# Designing a minibinder against a β-trefoil lectin

The target is a ricin-type β-trefoil lectin protein from Actinomycetes, possibly one domain of it: MAFTFAIGMAATPASATDVPRVTNGNSGLCLEISGESTANGARATQWGCTGSAHQSWYFKQEFPSFRWRLINNNSGKCLEIADWRTDDGAPARQWDCTGGDNQLWYAIDYPDDGTGAMALVNIHSGKCLEIGGWSTAWGAGASQWSCHKGANQLWNGVPSW

Our starting binder has 63 residues: MYVDSVTPLEPFPTRADAVAAARAEQRADDRYEYLVSAPVTNDDGERLEYVQKVVMKDDNDDR

This is the structural model for those sequences.
Amino acid sequence: MAFTFAIGMAATPASATDVPRVTNGNSGLCLEISGESTANGARATQWGCTGSAHQSWYFKQEFPSFRWRLINNNSGKCLEIADWRTDDGAPARQWDCTGGDNQLWYAIDYPDDGTGAMALVNIHSGKCLEIGGWSTAWGAGASQWSCHKGANQLWNGVPSW
Amino acid sequence: MYVDSVTPLEPFPTRADAVAAARAEQRADDRYEYLVSAPVTNDDGERLEYVQKVVMKDDNDDR
């Protein structure tokens, strides 16, 4: 066994992980970028889980602030709340990664007897990523809303040891 | 309600320990939410979960 793992020891940041699917706690559907789009501004929606890259997310931690960047594995772009909005209903979409706080998220685990699903809280607004209206429809848009611990604001598959 | 601030408190090596500590803090103090972080890796490569003191505000309190 004399093989060199010269490349396998490139330091993968211990704070980053591929999440092959992130599912809404209410609908069980996958968070995705609609239409497999790679464009800035393409809406985040929920859809039936397909295993495709546009439903796969790279969670990169920004030290030491407990902040996560969610990067779509199809486009390489960041999940954000559009236009730095802070109001309820503001849409979630992908955009070139800018380092802005509207592209940064807390991942918060409520200690109650839950499924381990986590809230994703936008750092700029302090509001929770949700599927609005408790929709179970394929194609329903993701947006931010005041946090209330409802299952439509909780996400499975978010990194948890 | 929206999250105004998150202050990390004591770290723990397992989720179960962090949850137990967060519940203890919550029983002792009902002014704030005591929640648990996703696992984070510190500078030494240790994977830790933090109890977090979270200040929640309703939309009228941010004046």

Let's begin at the site. The binder's second strand and the following loop run along the target's A107 to Y110, making backbone hydrogen bonds. Its first strand lies against the target's Y106 and G126, its helix meets the target's D109 and P111, and nearby are the target's aromatic F66 and W161.

Every structure here, and every gain, loss or lack of effect, is a computational estimate rather than a measurement. All mutations are in the binder, and each mutant is compared with its parent, the best design so far.

## 1. V36L and P39I

Together, V36L and P39I are computed to be unfavorable. In the parent, V36 in the second strand hydrogen-bonds through its backbone to the target's D109, while loop residue P39 rests against the target's P159, S160 and W161. The mutant cannot be placed with confidence. Losing a strand-friendly valine or a loop-stiffening proline could each be responsible, and we keep neither mutation.

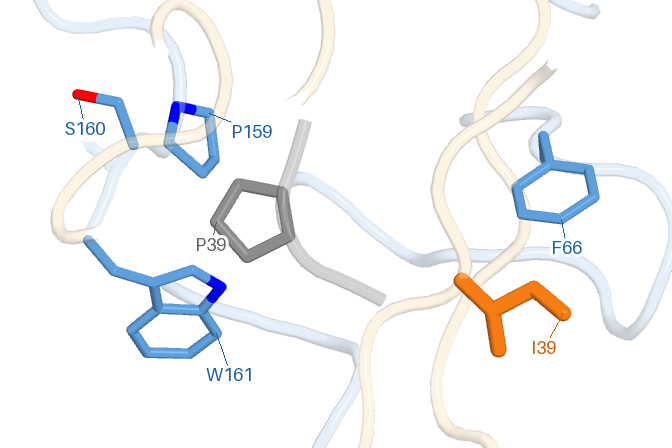
P39I, with the mutant laid onto the parent's pose, shows the old side chain in gray, the new in orange and the target's F66, P159, S160 and W161 in blue. Throughout, dashed lines are the polar contacts of just the one model drawn; the text goes by what most predictions agree on, which may be fewer bonds.

## 2. M1Q and E49P

The combination of M1Q and E49P is predicted to strengthen binding. At the N-terminus, glutamine keeps methionine's backbone hydrogen bond to the target's C147. In the loop, E49 put a negative charge near the target's D109; proline removes it and lies against the target's W161. The binder's R15 also gains a hydrogen bond to the target's D113 backbone, although binder A38 loses touch with target W68. Relief of repulsion is a plausible explanation, but the mutations are not separated. Both enter the parent.

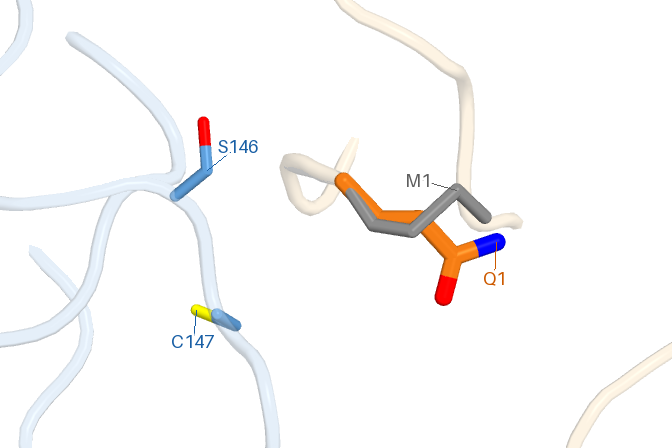
M1Q is shown beside the target's S146 and C147.

## 3. A38E

A38E is predicted to destabilize the complex severely. This loop alanine makes a backbone hydrogen bond to the target's A107 and touches the target's M118. With glutamate, no reliable pose emerges. The surroundings are largely nonpolar, so we can infer that a larger, charged group is costly to accommodate. Alanine stays.

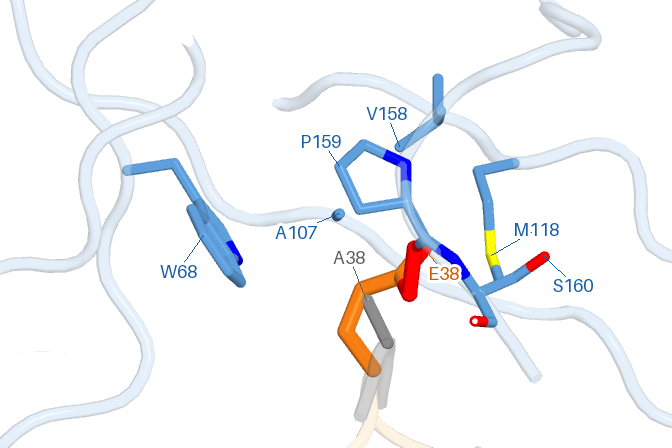
A38E is shown among the target's W68, A107, M118 and V158 to S160.

## 4. Y34K

The calculation disfavors Y34K. This second-strand tyrosine only grazes the target's P111, and lysine finds no lasting partner. Now look at its neighbors: binder E33 loses its salt bridge to target K149, and binder L35 leaves target I108 and Y110, despite new contacts farther along the strand. Tyrosine may help hold the strand in position, and we retain it.

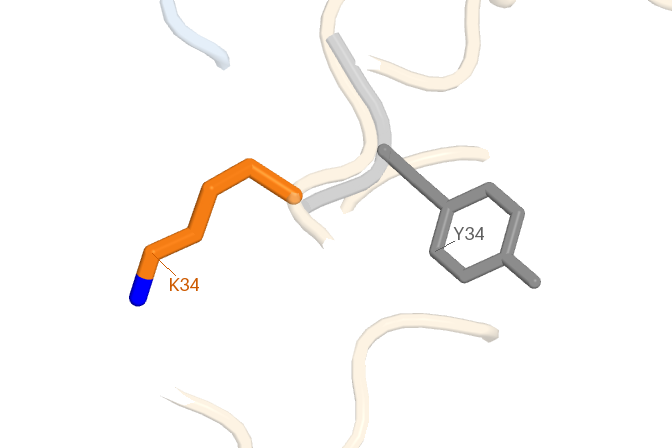
Y34K is shown with no target residue close enough to draw.

## 5. L35I and P49N

L35I with P49N is computed to be strongly unfavorable. The parent's strand residue L35 sits against the target's I108 and Y110, and its P49 against the target's W161. The mutant's pose is too uncertain to read. Altered branching and a more flexible, polar loop are both possible causes. The parent stands.

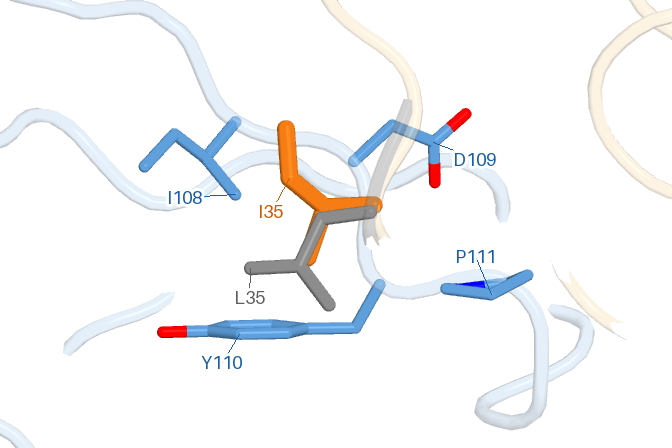
L35I is shown with the target's I108, D109, Y110 and P111.

## 6. Y2R and V36I

Y2R and V36I together are predicted to stabilize the complex. In the first strand, arginine lies against the target's G126 as tyrosine did. I36 preserves valine's backbone bond and packing with the target's D109. Binder V3 gains contact with target Y106, while binder R23 stops packing against target P111. Isoleucine adds nonpolar surface while keeping the β-branching that suits strands, which may help, though we cannot divide the credit. We carry both forward.

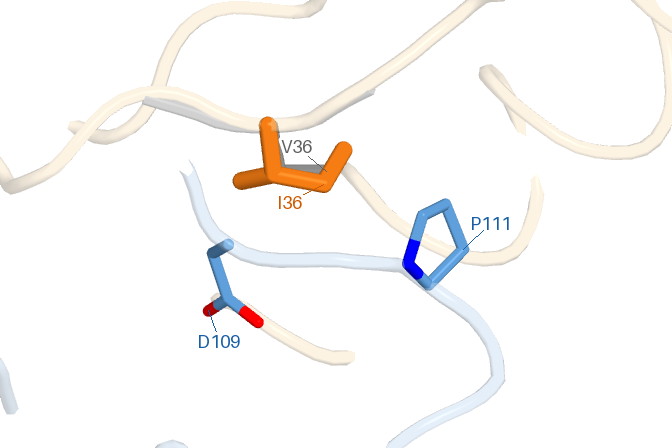
V36I is shown next to the target's D109 and P111.

## 7. V19I and P49W

Pairing V19I with P49W is predicted to weaken binding. On the helix, isoleucine meets the target's P111 just as valine did. Tryptophan at 49, however, does not keep proline's contact with the target's W161. Binder R15 also leaves that ring, and binder T41 loses a hydrogen bond to the target's A14 backbone. These losses suggest that a bulky residue fits the loop poorly, without clearing V19I. Neither is kept.

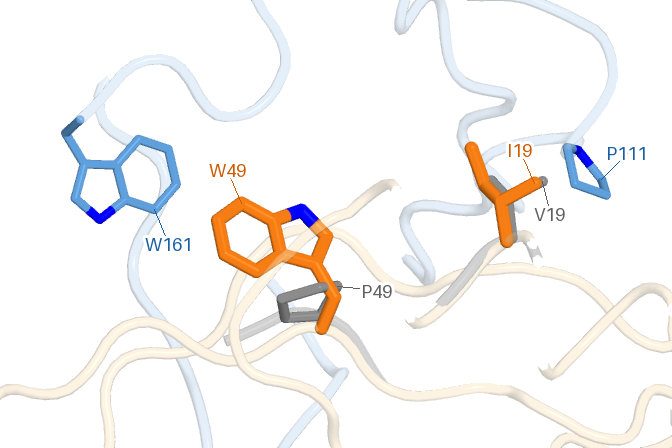
V19I and P49W are shown with the target's P111 and W161.

## 8. P13Y and P39H

P13Y plus P39H is predicted to be highly deleterious. Loop residue P13 only brushes the target's W161, and tyrosine makes no stable contact. Histidine at 39 gives up the target's S160 and W161 for its W68. The binder's V3 loses target Y106, and its T41 loses the bond to target A14. Removing two prolines may loosen the loops facing the target's C-terminus, so both prolines remain.

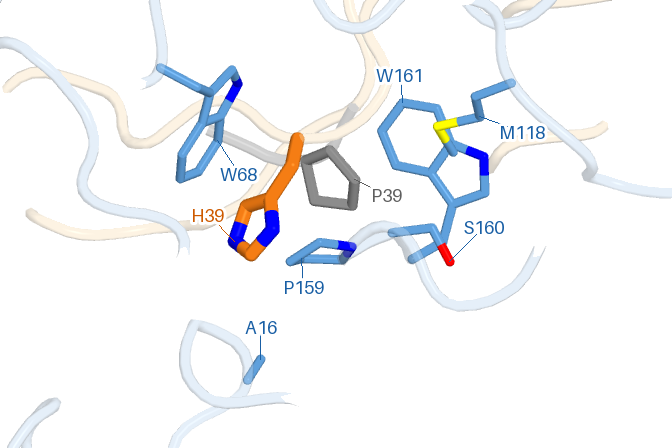
P39H is shown near the target's W68, M118, S160 and W161.

## 9. L35K and A38L

The mutant carrying L35K and A38L is disfavored by the calculation. Lysine still lies along the target's I108 and Y110. Leucine at 38 reaches beyond M118 to the target's F59, W68 and V158, but alanine's backbone bond to target A107 disappears, as does binder R15's bond to target D113. Notice that more packing need not mean a better design. The larger residue may displace the backbone, or the charge at 35 may be costly. We keep the parent.

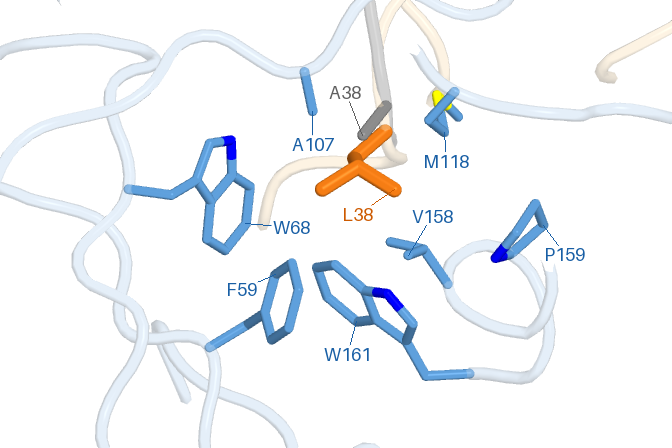
A38L is shown among the target's F59, W68, A107, M118 and V158.

## 10. L35I and D59N

L35I combined with D59N is computed to be unfavorable. Isoleucine keeps the target's I108 and Y110 and adds its P111. In the binder's tail, asparagine removes a like-charge approach to the target's D88 while preserving a hydrogen bond to its S146. Both look reasonable, so the contacts do not explain this result. Neither goes forward.

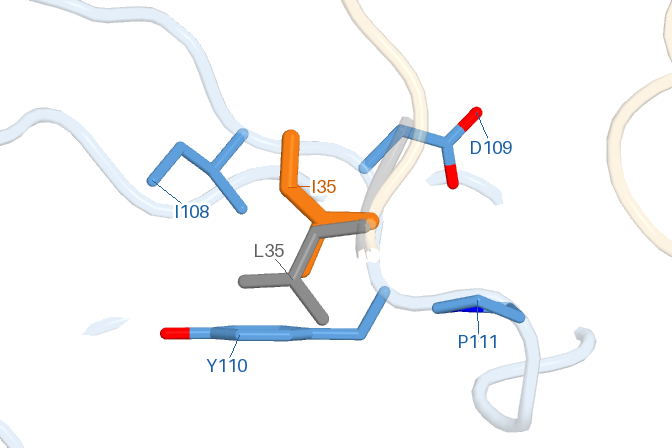
L35I is shown against the target's I108, Y110 and P111.

## 11. L35Q and I36V

Making L35Q and I36V together is predicted to destabilize the complex. Both strand positions keep their partners: the target's I108 and Y110 for glutamine, and its D109 for valine. Elsewhere, binder A38 loses its backbone bond to target A107, and binder R15 loses target D113 and W161. A more polar residue beside a smaller one may seat the strand less well. L35 and I36 stay.

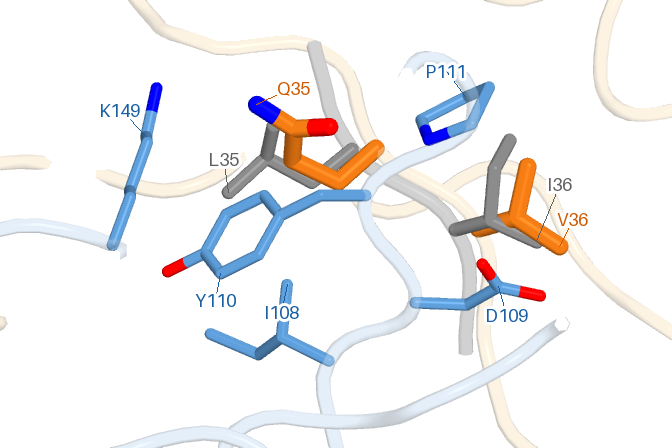
L35Q and I36V are shown with the target's I108 to P111 and K149.

## 12. R2E and P49N

R2E with P49N is predicted to weaken binding greatly. Glutamate trades the target's G126 for a salt bridge to its K127, and asparagine both touches and hydrogen-bonds to the target's W161. Meanwhile, binder R23 and D59 lose hydrogen bonds to target P111 and S146, respectively. The contacts hardly explain so large a decline. P49N also appears in mutant 5, which casts suspicion on losing proline's rigidity but does not isolate it. The parent is unchanged.

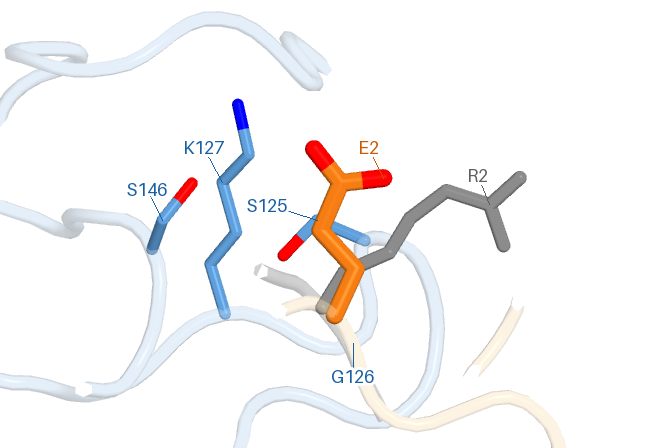
R2E is shown near the target's S125, G126, K127 and S146.

## 13. Q52L

Q52L is predicted to be beneficial. This fifth-strand position only skims the target's F66 and I108, before and after, so no new contact accounts for the gain. Leucine may simply suit the edge of that nonpolar patch better than an amide does, or it may support the binder's own sheet. It joins the parent.

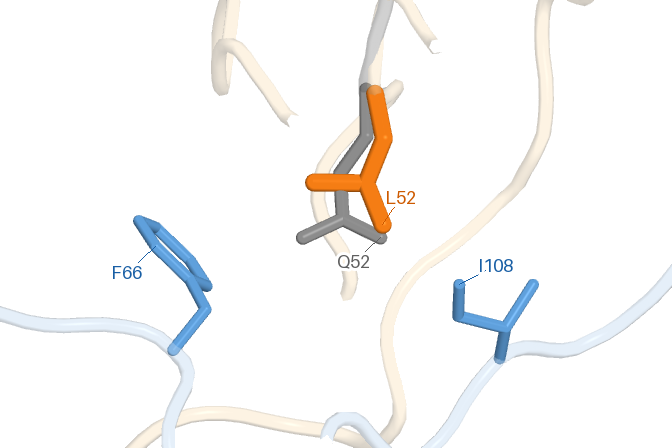
Q52L is shown near the target's F66 and I108.

## 14. R15S and R47K

The calculation strongly disfavors R15S with R47K. From the helix, R15 forms a salt bridge to the target's D109 and a hydrogen bond to its D113 backbone; serine retains only the contact with target W161. In the fourth strand, lysine loses R47's hydrogen bond to the target's S160 backbone and just grazes its A16. Arginine's reach and hydrogen-bonding capacity probably matter at one or both positions, and we keep both arginines.

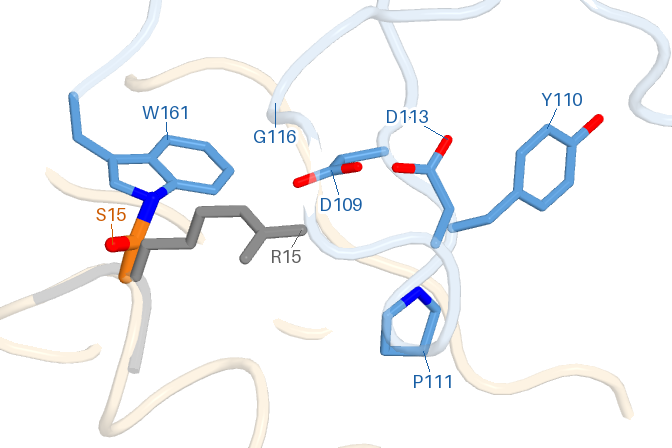
R15S is shown with the target's D109, P111, D113 and W161.

## 15. K53R

K53R is predicted to be neutral. Neither side chain at this fifth-strand position makes a persistent contact with the target, and the charge is conserved, so little effect is understandable. The parent keeps lysine.

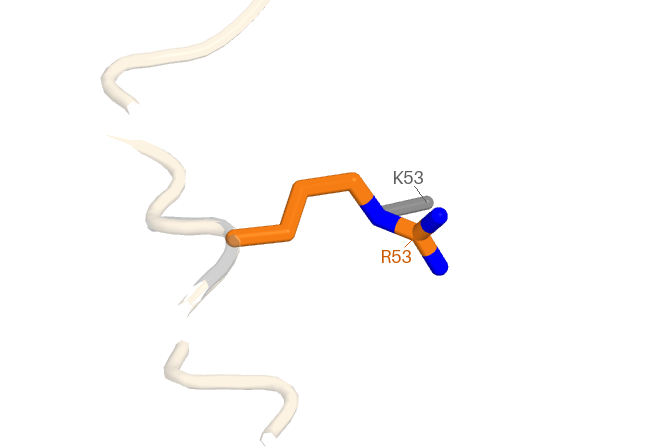
K53R is shown with no target residue near enough to draw.

## 16. R23K

For R23K, the computed outcome is essentially unchanged. On the helix, lysine preserves arginine's salt bridge to the target's D112 and adds contact with its P111. Either positive side chain seems to serve here, and arginine remains.

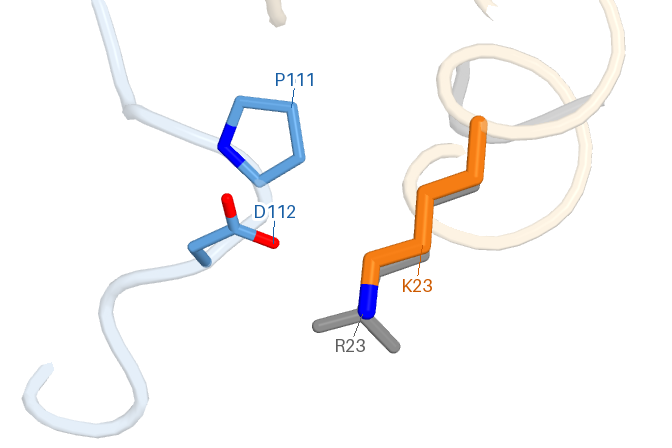
R23K is shown beside the target's P111 and D112.

## What this target asks of a binder

The best design is mutant 13, carrying M1Q, Y2R, V36I, E49P and Q52L: QRVDSVTPLEPFPTRADAVAAARAEQRADDRYEYLISAPVTNDDGERLPYVLKVVMKDDNDDR

It is computed to be far more favorable than the start, with a confidently predicted interface.

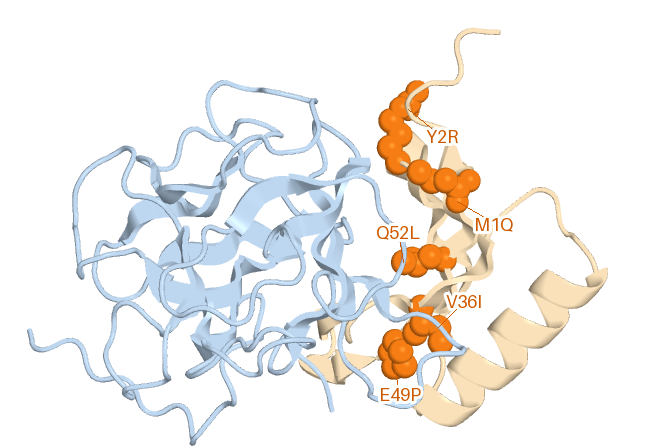
The final complex shows the target in pale blue, the binder in pale orange and the side chains that differ from the start as orange spheres.

The predictions favor backbone pairing from binder positions 36 and 38 to the target's D109 and A107, with leucine at 35, β-branched isoleucine at 36 and small alanine at 38. They favor prolines at 39 and 49 against the target's W161, and leucine at 52 near its F66 and I108. Binder V3, V6, P8, V40 and Y50 supply further packing around the target's Y106 and F66, though these positions go untested.

Toward the target's acidic stretch, the predictions favor arginine at binder position 15 for D109, and accept arginine or lysine at 23 for D112. Binder R47 reaches the target's S160 backbone, and binder E33 pairs with its K149.

The calculations argue against glutamate at binder position 38, lysine at 34 and, less directly, bulk at 38, negative charge near the target's D109 and replacement of the interface prolines. Many of these preferences come from paired mutations, so they remain tentative, and whether any of these designs really binds is unknown.